Nanobody design against a DUF6957 domain-containing protein from Gammaproteobacteria

Target sequence: MKSLKEITELLYASGVPMPGSSMSDEDALSYARKNFPCGNFCLVRDWLWLDIETTDAQRHALEKTQRQPALIYAHQVVFDSERRWDVGDFVRSSLLHQFSKGFHFKTLNSVYLLLGPGSRKRANAGTIACLI

Starting nanobody, numbered sequentially along the chain: QVQLVESGGGSVQPGESLRLSCQASGRISDFLNMAWYRQAPGKQRELVARIPVVDRIKYGDSAWGRFTISRDNTRNTVYLQMTSLNVEDTAVYYCNGYRLEEGDNPVLDRYWGRGTQVTVSS

Folding the sequences together gives this model.
Amino acid sequence: MKSLKEITELLYASGVPMPGSSMSDEDALSYARKNFPCGNFCLVRDWLWLDIETTDAQRHALEKTQRQPALIYAHQVVFDSERRWDVGDFVRSSLLHQFSKGFHFKTLNSVYLLLGPGSRKRANAGTIACLI
Amino acid sequence: QVQLVESGGGSVQPGESLRLSCQASGRISDFLNMAWYRQAPGKQRELVARIPVVDRIKYGDSAWGRFTISRDNTRNTVYLQMTSLNVEDTAVYYCNGYRLEEGDNPVLDRYWGRGTQVTVSS
């Protein structure tokens, strides 16, 4: 069922526009170092907020572990405090723990700071599983 | 398995041009995207240019206005045309791509070439 066309459409076709922070890369890095001095932050651009289709049982199981069925897939890593990715890499986050301030996408281990405009889309778990 | 092999690197003087080639052992139309990265001594590896299967080419900040990525699906080759080279462009240049692997649980797999050296010196 999963094909290159389906993955291409998920990652590159239009979604619902969603705003991020208007900070420049330099200002965002300064902001991140001030607000997350112990690290575990990643600055991203050209990001997708992916809502994962789940059953009620799956959603409840996630909620018991303080997670929500959403993740970020970004076409561009601007900077990663742990240097886990090359500059310009794609990145996929783990599941959402808390979203705040209009651009703080916090997971249990990291915060993804969403810079510039992005989009929001629904995705089935099978298509998400093809993404590394 | 698909292999990516870079060629076209070498030593040039500032202001000169080079064209890098990346030959794939399989069809490049099966890749979600192909890209060039580079790593200069003491620096992090960085994106130079990415060409997806759809028309959304992306250039890294260092390449803007001077480099062009292109592909030839009949030759299964991706190119990086570099112009107005300067000493800061000295690096190993790597071909990269993401391909959907067939099977019961298909997954995007990331492929790298071994790199080609570009040296710009006066």
């Amino acid at each position: 069922m999963k094909s290159l066309k389906e993955i291409t459409e998920l990652l590159y076709a239009s979604g619902v526009p969603m705003p991020g922070s208007s900070m420049s890369d330099e200002d965002a890095l300064s902001y991140a170092r001030k607000n997350f001095p112990c690290g575990n932050f990643c600055l991203v651009r050209d990001w997708l907020w992916l809502d994962i289709e789940t059953t009620d049982a799956q959603r409840h199981a996630l909620e018991k572990t303080q997670r929500q069925p959403a993740l970020i897939y970004a076409h561009q890593v601007v900077f990663d405090s742990e240097r886990r990715w090359d500059v310009g890499d794609f990145v996929r986050s783990s599941l959402l723990h808390q979203f705040s301030k209009g651009f703080h996408f916090k997971t249990l281990n990291s915060v993804y700071l969403l810079l510039g405009p992005g989009s929001r889309k629904r995705a089935n778990a099978g298509t998400i599983a093809c993404l590394i | 398995q698909v292999q990516l092999v870079e060629s076209g690197g070498g030593s040039v003087q500032p202001g000169e041009s080079l064209r890098l080639s990346c030959q794939a052992s399989g069809r490049i139309s099966d890749f979600l995207n192909m890209a060039w990265y580079r790593q200069a001594p003491g620096k992090q590896r960085e994106l130079v240019a990415r060409i997806p299967v759809v028309d959304r080419i992306k250039y890294g900040d260092s390449a803007w206005g001077r480099f062009t990525i292109s592909r030839d699906n009949t030759r299964n080759t991706v190119y990086l045309q570099m112009t107005s080279l300067n000493v800061e462009d000295t690096a190993v240049y790597y071909c990269n791509g993401y391909r959907l692997e067939e099977g019961d649980n298909p997954v995007l797999d990331r492929y790298w070439g071994r790199g080609t050296q570009v040296t710009v010196s006066s």

All structures and binding effects described here were computed, and none was measured.

Design 1 put P106E into CDR3 of the starting nanobody, the first reference. The proline only grazed target K2 and C130. Honestly, the P106E mutant looked like a large step backward in predicted binding. No reliable binding pose emerged. The proline may have mattered for shaping the loop, or a negative charge may have been unwelcome there.

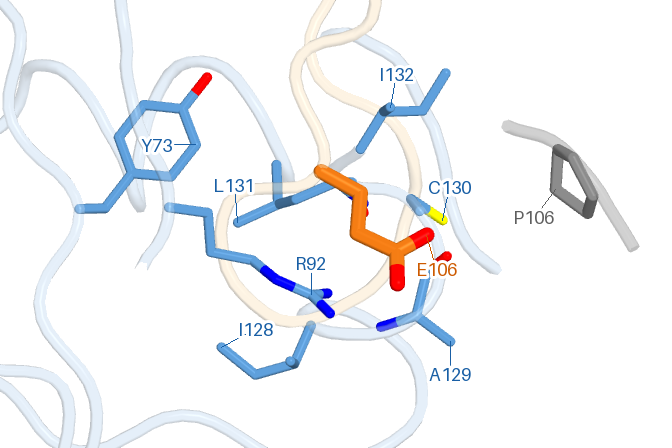
P106E laid onto the reference pose near target C130, L131 and I132, with the old side chain in gray, the new one in orange and target residues in blue. Throughout, dashed lines are the polar contacts of just the one model drawn; the text follows the consensus of the predictions, so the two can differ.

Design 2 was F31Q/Y98W/P106L. In the binder, F31 of CDR1 brushed target L4, Y98 of CDR3 had no consistent partner, and P106 grazed target K2 and C130. Due to these mutations, the predicted interaction was severely undermined. The complex could not be modeled with confidence, and the old contacts were too sparse to explain why.

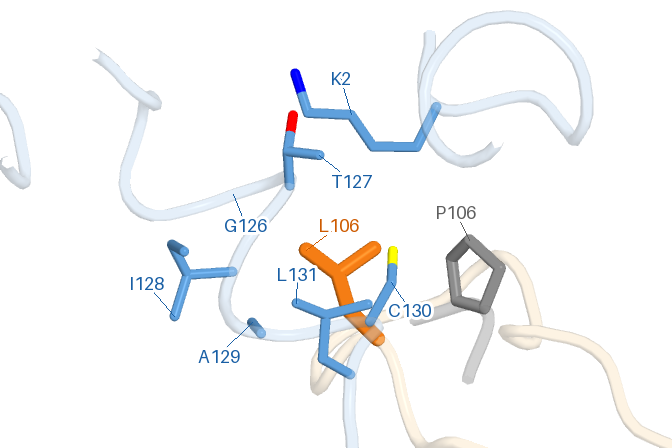
P106L laid onto the reference pose near target K2, A129 and C130.

Design 3 was N33D/V53R/V107R. N33 in CDR1 hydrogen-bonded to target Y12 and lay against F90, V53 in CDR2 rested on target T8, and V107 in CDR3 touched target I132. The modeled complex suggested that these mutations tightened binding, and the design became the reference. R53 packed against target L4 and T8 and hydrogen-bonded to T8, while D33 and R107 made only glancing contacts. Binder Y98 gained contact with target F90, although R50, L108 and R110 lost their links to target H75, I7 and D86, respectively. Arginine's long stem and polar tip plausibly suited the mixed surface of the target's N-terminal helix, but no mutation was tested alone.

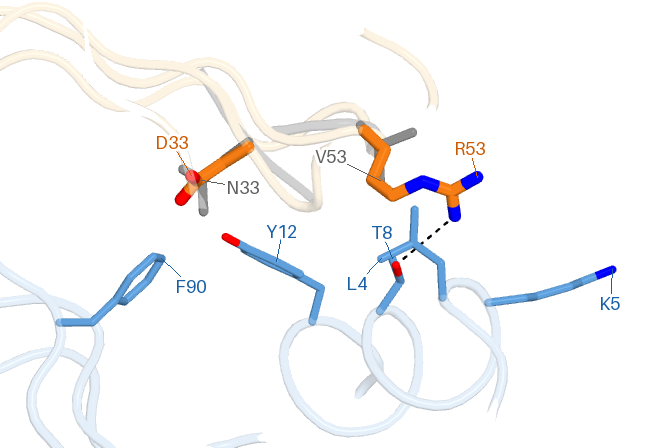
V53R and N33D with target L4, T8, Y12 and F90.

Design 4 was D33A/R53V/L100P. D33 lightly touched target Y12 and F90, R53 engaged target L4 and T8, and L100 in CDR3 packed against target S3, L4 and I7. Scored against the reference, this variant was predicted to be strongly detrimental. It yielded no dependable pose. Valine at 53 had been compatible with the starting complex, so suspicion fell more on the other mutations, especially the proline, which shortened a hydrophobic side chain and constrained the backbone.

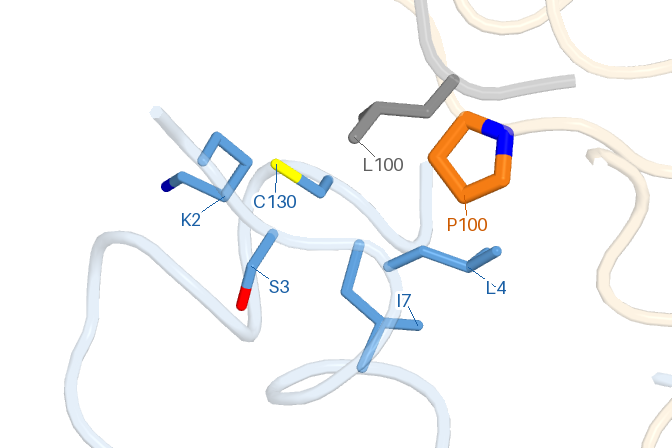
L100P with target S3, L4 and I7.

Design 5 was F31I/R50Q/L100Y. F31 brushed target L4, R50 in CDR2 hydrogen-bonded to the backbone of target G88, and L100 lay against target S3, L4 and I7. Honestly, the mutant looked like a major setback in the prediction. Its placement on the target was uncertain. Glutamine may have been too short to replace R50, or tyrosine too bulky to replace L100, but their effects could not be separated from that of F31I.

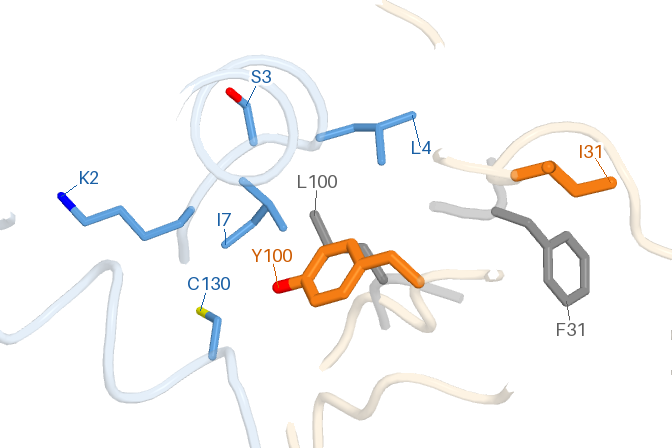
L100Y and F31I with target S3, L4 and I7.

Design 6 was V54I/K58Y/Y98R. In CDR2, V54 rested on target T8 and Y12, and K58 packed against and hydrogen-bonded to target Q76. Y98 lay on target F90. Due to this combination, the predicted interaction was reinforced, and it became the new reference. I54 kept the valine's partners, and Y58 traded target Q76 for Y12 and H75. R98 hydrogen-bonded to target Y73 while packing on F90 and I132. Binder D33 gained a hydrogen bond to target Y12, and binder R56 stopped packing on that ring. Fuller coverage of the target's aromatic patch was a likely reason, with the credit belonging to the set.

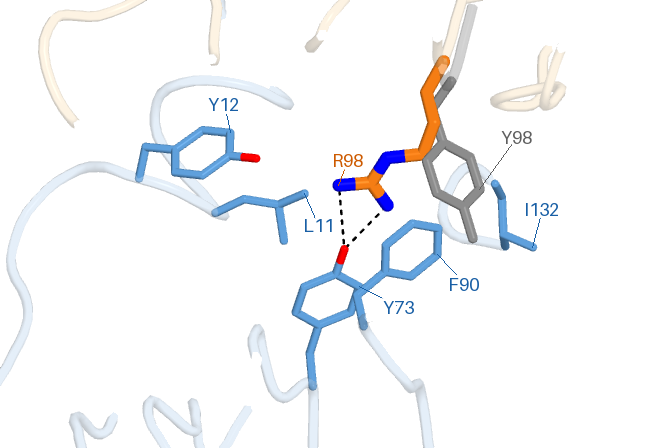
Y98R with target Y12, Y73, F90 and I132.

Design 7 was L32Y. This CDR1 leucine nestled among L4, I7, T8 and Y12 on the target's N-terminal helix. The modeled complex suggested that L32Y greatly loosened binding relative to the reference. No convincing pose was found. The site was probably sized for an aliphatic side chain, leaving too little room for a rigid ring and its hydroxyl.

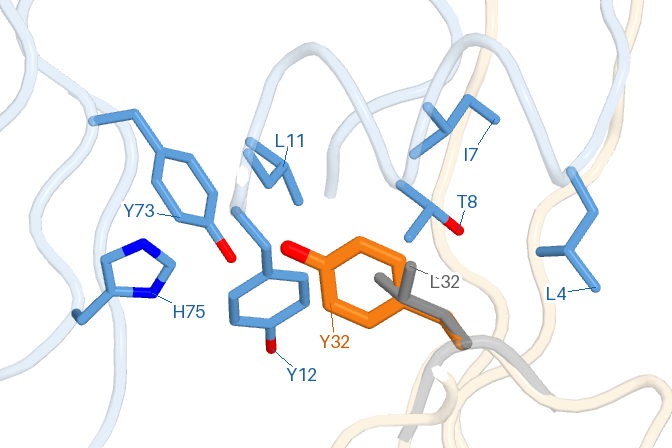
L32Y laid onto the reference pose among target L4, I7, T8 and Y12.

Design 8 was L108K in CDR3. The leucine packed against L131 and I132 at the target's C-terminus and made a backbone-to-backbone hydrogen bond with C130. When the variant was scored, the predicted verdict was sharply detrimental. The binder could not be placed reliably. Lysine could in principle have kept the backbone bond, so the likelier problem was putting a charge against hydrophobic side chains.

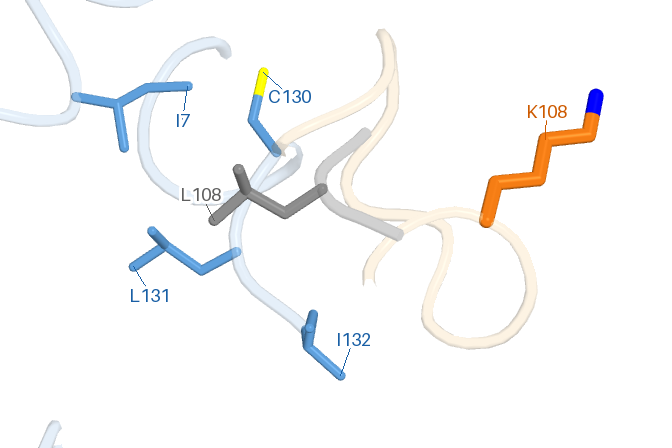
L108K laid onto the reference pose near target I7, C130, L131 and I132.

Design 9 was R50W. In the current reference, this arginine formed a salt bridge with target D89. Honestly, the R50W mutant looked like a step backward for predicted binding. W50 hydrogen-bonded to target Y12 and packed against H75, but these contacts apparently did not repay the loss of a positive charge beside the aspartate.

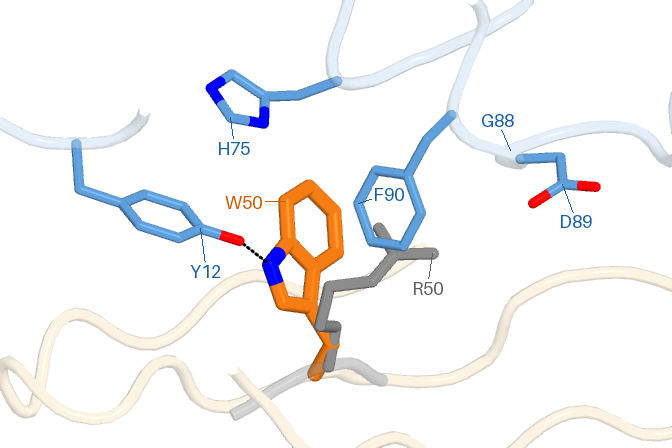
R50W with target Y12, H75 and D89.

Design 10 was D109V, at a CDR3 position with no persistent target contact. Due to D109V, the modeled interaction was strengthened, and the mutation was carried into the reference. The valine made no lasting contact either, so contacts did not explain the gain. It may have favored a useful loop shape or removed a charge that was unhelpful against an acidic part of the target.

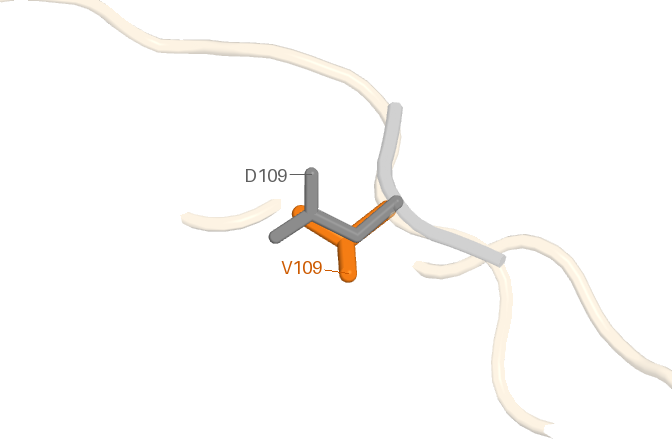
D109V, with no target residue close enough to be drawn.

Design 11 was F31L/R53I/L108I. F31 brushed target L4, and R53 packed on L4 and hydrogen-bonded to T8. L108 touched target I7, L131 and I132 and bonded to the C130 backbone. The modeled complex suggested that this set loosened binding substantially. L31 still grazed L4, but I53 had no stable partner. I108 kept I7 and the backbone bond while losing L131 and I132. The β-branched isoleucines probably lacked the reach of the residues they replaced, though the penalty could not be divided among the mutations.

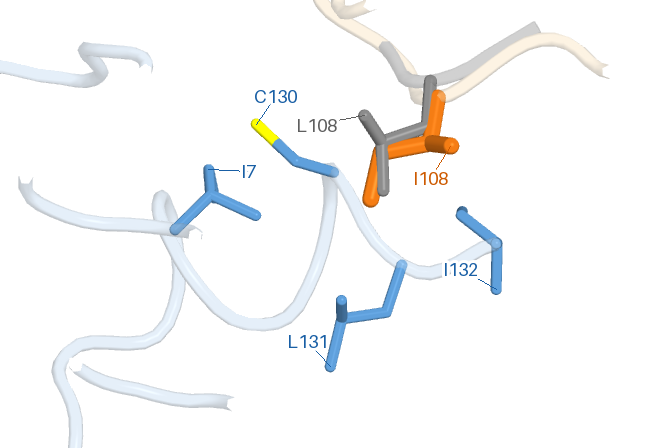
L108I with target I7, C130, L131 and I132.

Design 12 was R98K. The arginine hydrogen-bonded to target Y73 and lay against F90. Scored against the reference, R98K was predicted to be highly detrimental. K98 still touched F90 and hydrogen-bonded to target Y12, Y73 and H75, but the whole binder shifted. Binder L32 lost target T8, and framework Y37 lost target D86 and its hydrogen bond to D89. New contacts, including a salt bridge from binder R50 to target D46, evidently did not compensate. Arginine's length and flat guanidinium group seemed to hold the pose in a way that charge alone could not.

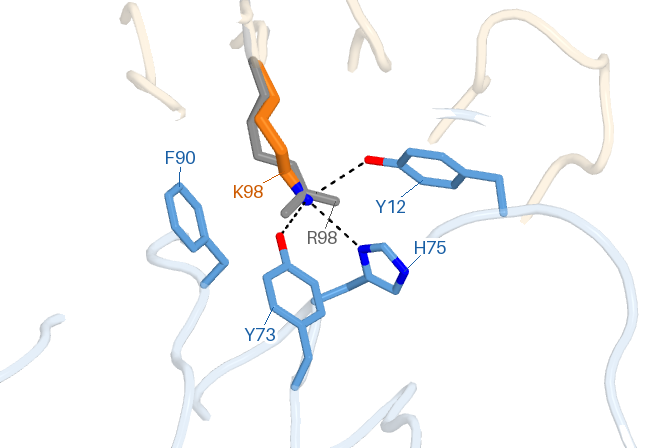
R98K with target Y12, Y73, H75 and F90, with the old binder laid onto the new pose.

Design 13 was F31I alone, replacing the phenylalanine that brushed target L4. Honestly, the mutant looked like a step backward in the model. I31 grazed L4 too, but binder R53 lost its hydrogen bond to target T8, and binder L108 lost contact with target L131. The ring may therefore have supported the neighboring loops, which would also fit the poor predictions for the earlier designs that replaced it.

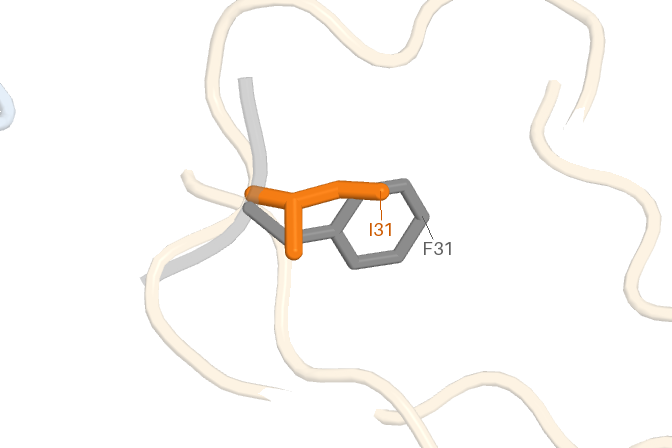
F31I, with no target residue near enough to be shown.

Design 14 was R50Q/I54F/R98G. R50 paired with target D89, I54 rested on target T8 and Y12, and R98 engaged target Y73 and F90. Due to these mutations, the computed interaction was badly undermined. No credible pose remained. Removing both arginines probably contributed, since each had been costly to replace alone, and the effect of F54 stayed unknown.

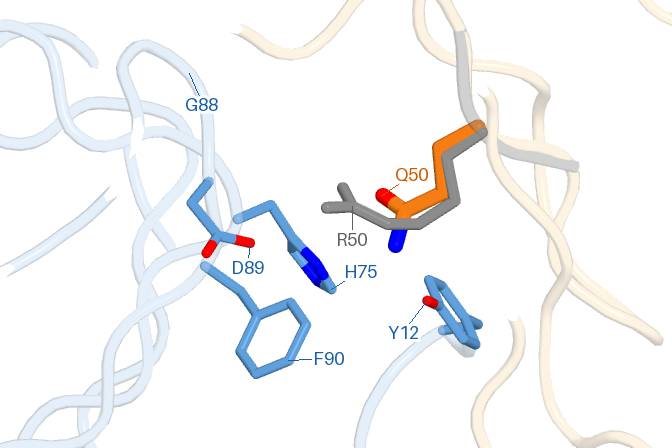
R50Q laid onto the reference pose near target H75, G88 and D89.

Design 15 was L32I/D33N/Y58F. L32 sat among target L4, I7, T8 and Y12, D33 hydrogen-bonded to target Y12, and Y58 packed on target Y12 and H75. The modeled complex suggested that binding was essentially unchanged, and the reference was kept. I32 and N33 preserved their predecessors' contacts, while F58 kept only H75. Binder R50 gained hydrogen bonds to the backbone of target H75 and G88, and binder L108 lost target L131. These conservative swaps appeared to retain the chemistry that mattered, although small effects could have canceled.

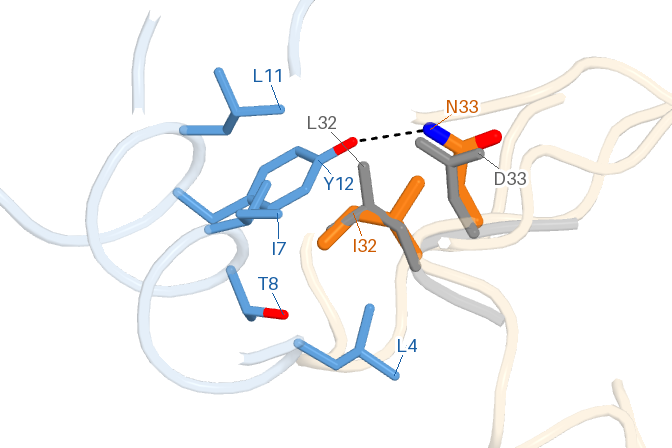
L32I and D33N with target L4, I7, T8 and Y12.

Design 16 was D33S/P106L/R110K. D33 hydrogen-bonded to target Y12, and P106 grazed target C130. R110 in CDR3 formed a salt bridge with target D89 and packed on F90 and I132. Once scored, the variant was predicted to be detrimental. S33 had no regular partner, L106 packed on target K2 and C130, and K110 kept D89 and F90 but lost I132. Binder R56 and Y58 gained polar contacts with target D46, and binder R50 with the H75 backbone. The shorter side chains at 33 and 110, or the missing proline, may have outweighed those additions.

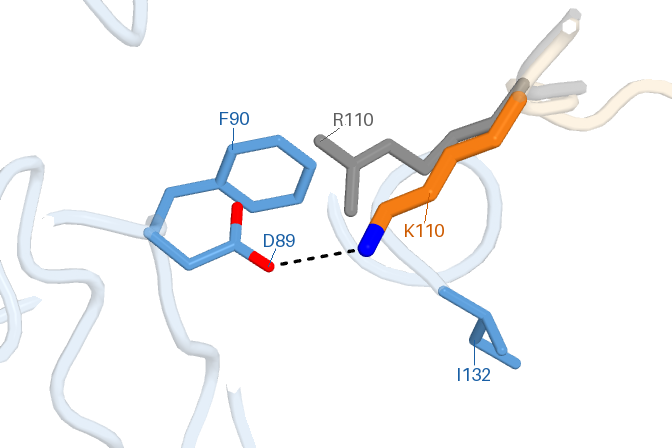
R110K with target D89, F90 and I132.

Design 17 was I54Q/Y58V/L100M. I54 rested on target T8 and Y12, Y58 on target Y12 and H75, and L100 on target S3, L4 and I7. Honestly, this mutant looked like a step backward in predicted binding. Neither Q54 nor V58 held a contact. M100 kept the leucine's partners and added target C130, and binder R50 gained a hydrogen bond to the G88 backbone. Lost packing around target Y12 was the likeliest cause, though methionine was never tested alone.

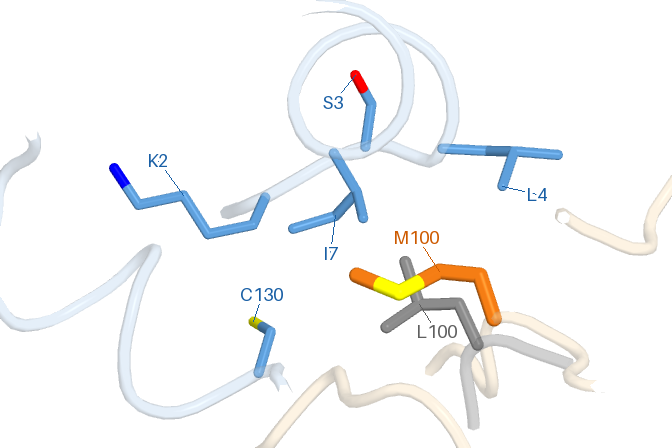
L100M with target S3, L4, I7 and C130.

The best overall was design 10, which carried N33D/V53R/V54I/K58Y/Y98R/V107R/D109V. It was predicted to bind far better than the starting nanobody, with a confidently modeled interface.

Its sequence: QVQLVESGGGSVQPGESLRLSCQASGRISDFLDMAWYRQAPGKQRELVARIPRIDRIYYGDSAWGRFTISRDNTRNTVYLQMTSLNVEDTAVYYCNGRRLEEGDNPRLVRYWGRGTQVTVSS

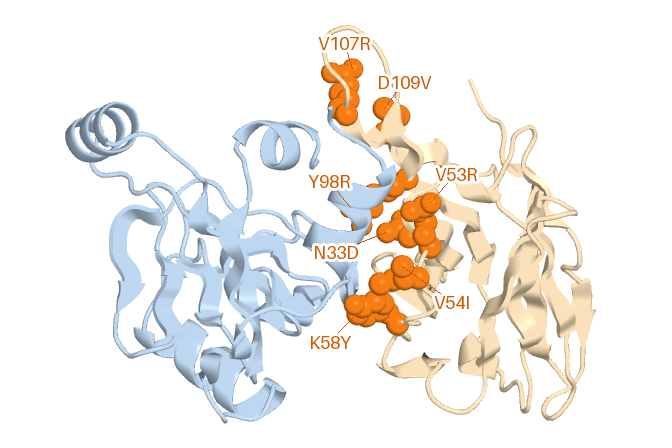
The whole final complex, with the target in pale blue, the binder in pale orange and the side chains that differ from the start as orange spheres.

Overall, the predictions favored aliphatic binder residues against the target's two ends. Leucine, or possibly isoleucine, at 32 and leucine at 100 covered the N-terminal helix, while L108 covered target I7, L131 and I132 and bonded to the C130 backbone. Around target T8 and Y12, they favored arginine at binder position 53, a branched hydrophobic residue at 54, an aromatic ring at 58, and aspartate or asparagine at 33. Most of these preferences came from combined mutations.

Arginine was favored at binder positions 50 and 110, facing target D89, and at 98, facing target Y73 and F90. Framework Y37 and Q44 through L47 held the target stretch from W85 to D89, including backbone hydrogen bonds to V87 and a salt bridge from binder R45 to target D86. Those framework positions were never varied, nor was binder D61, which sat near the like-charged target D25.

The predictions argued against tyrosine at binder position 32, lysine at 98 or 108, tryptophan at 50 and glutamate at 106. They also favored keeping F31 and P106 and placing valine at 109, even though those residues had little or no contact with the target.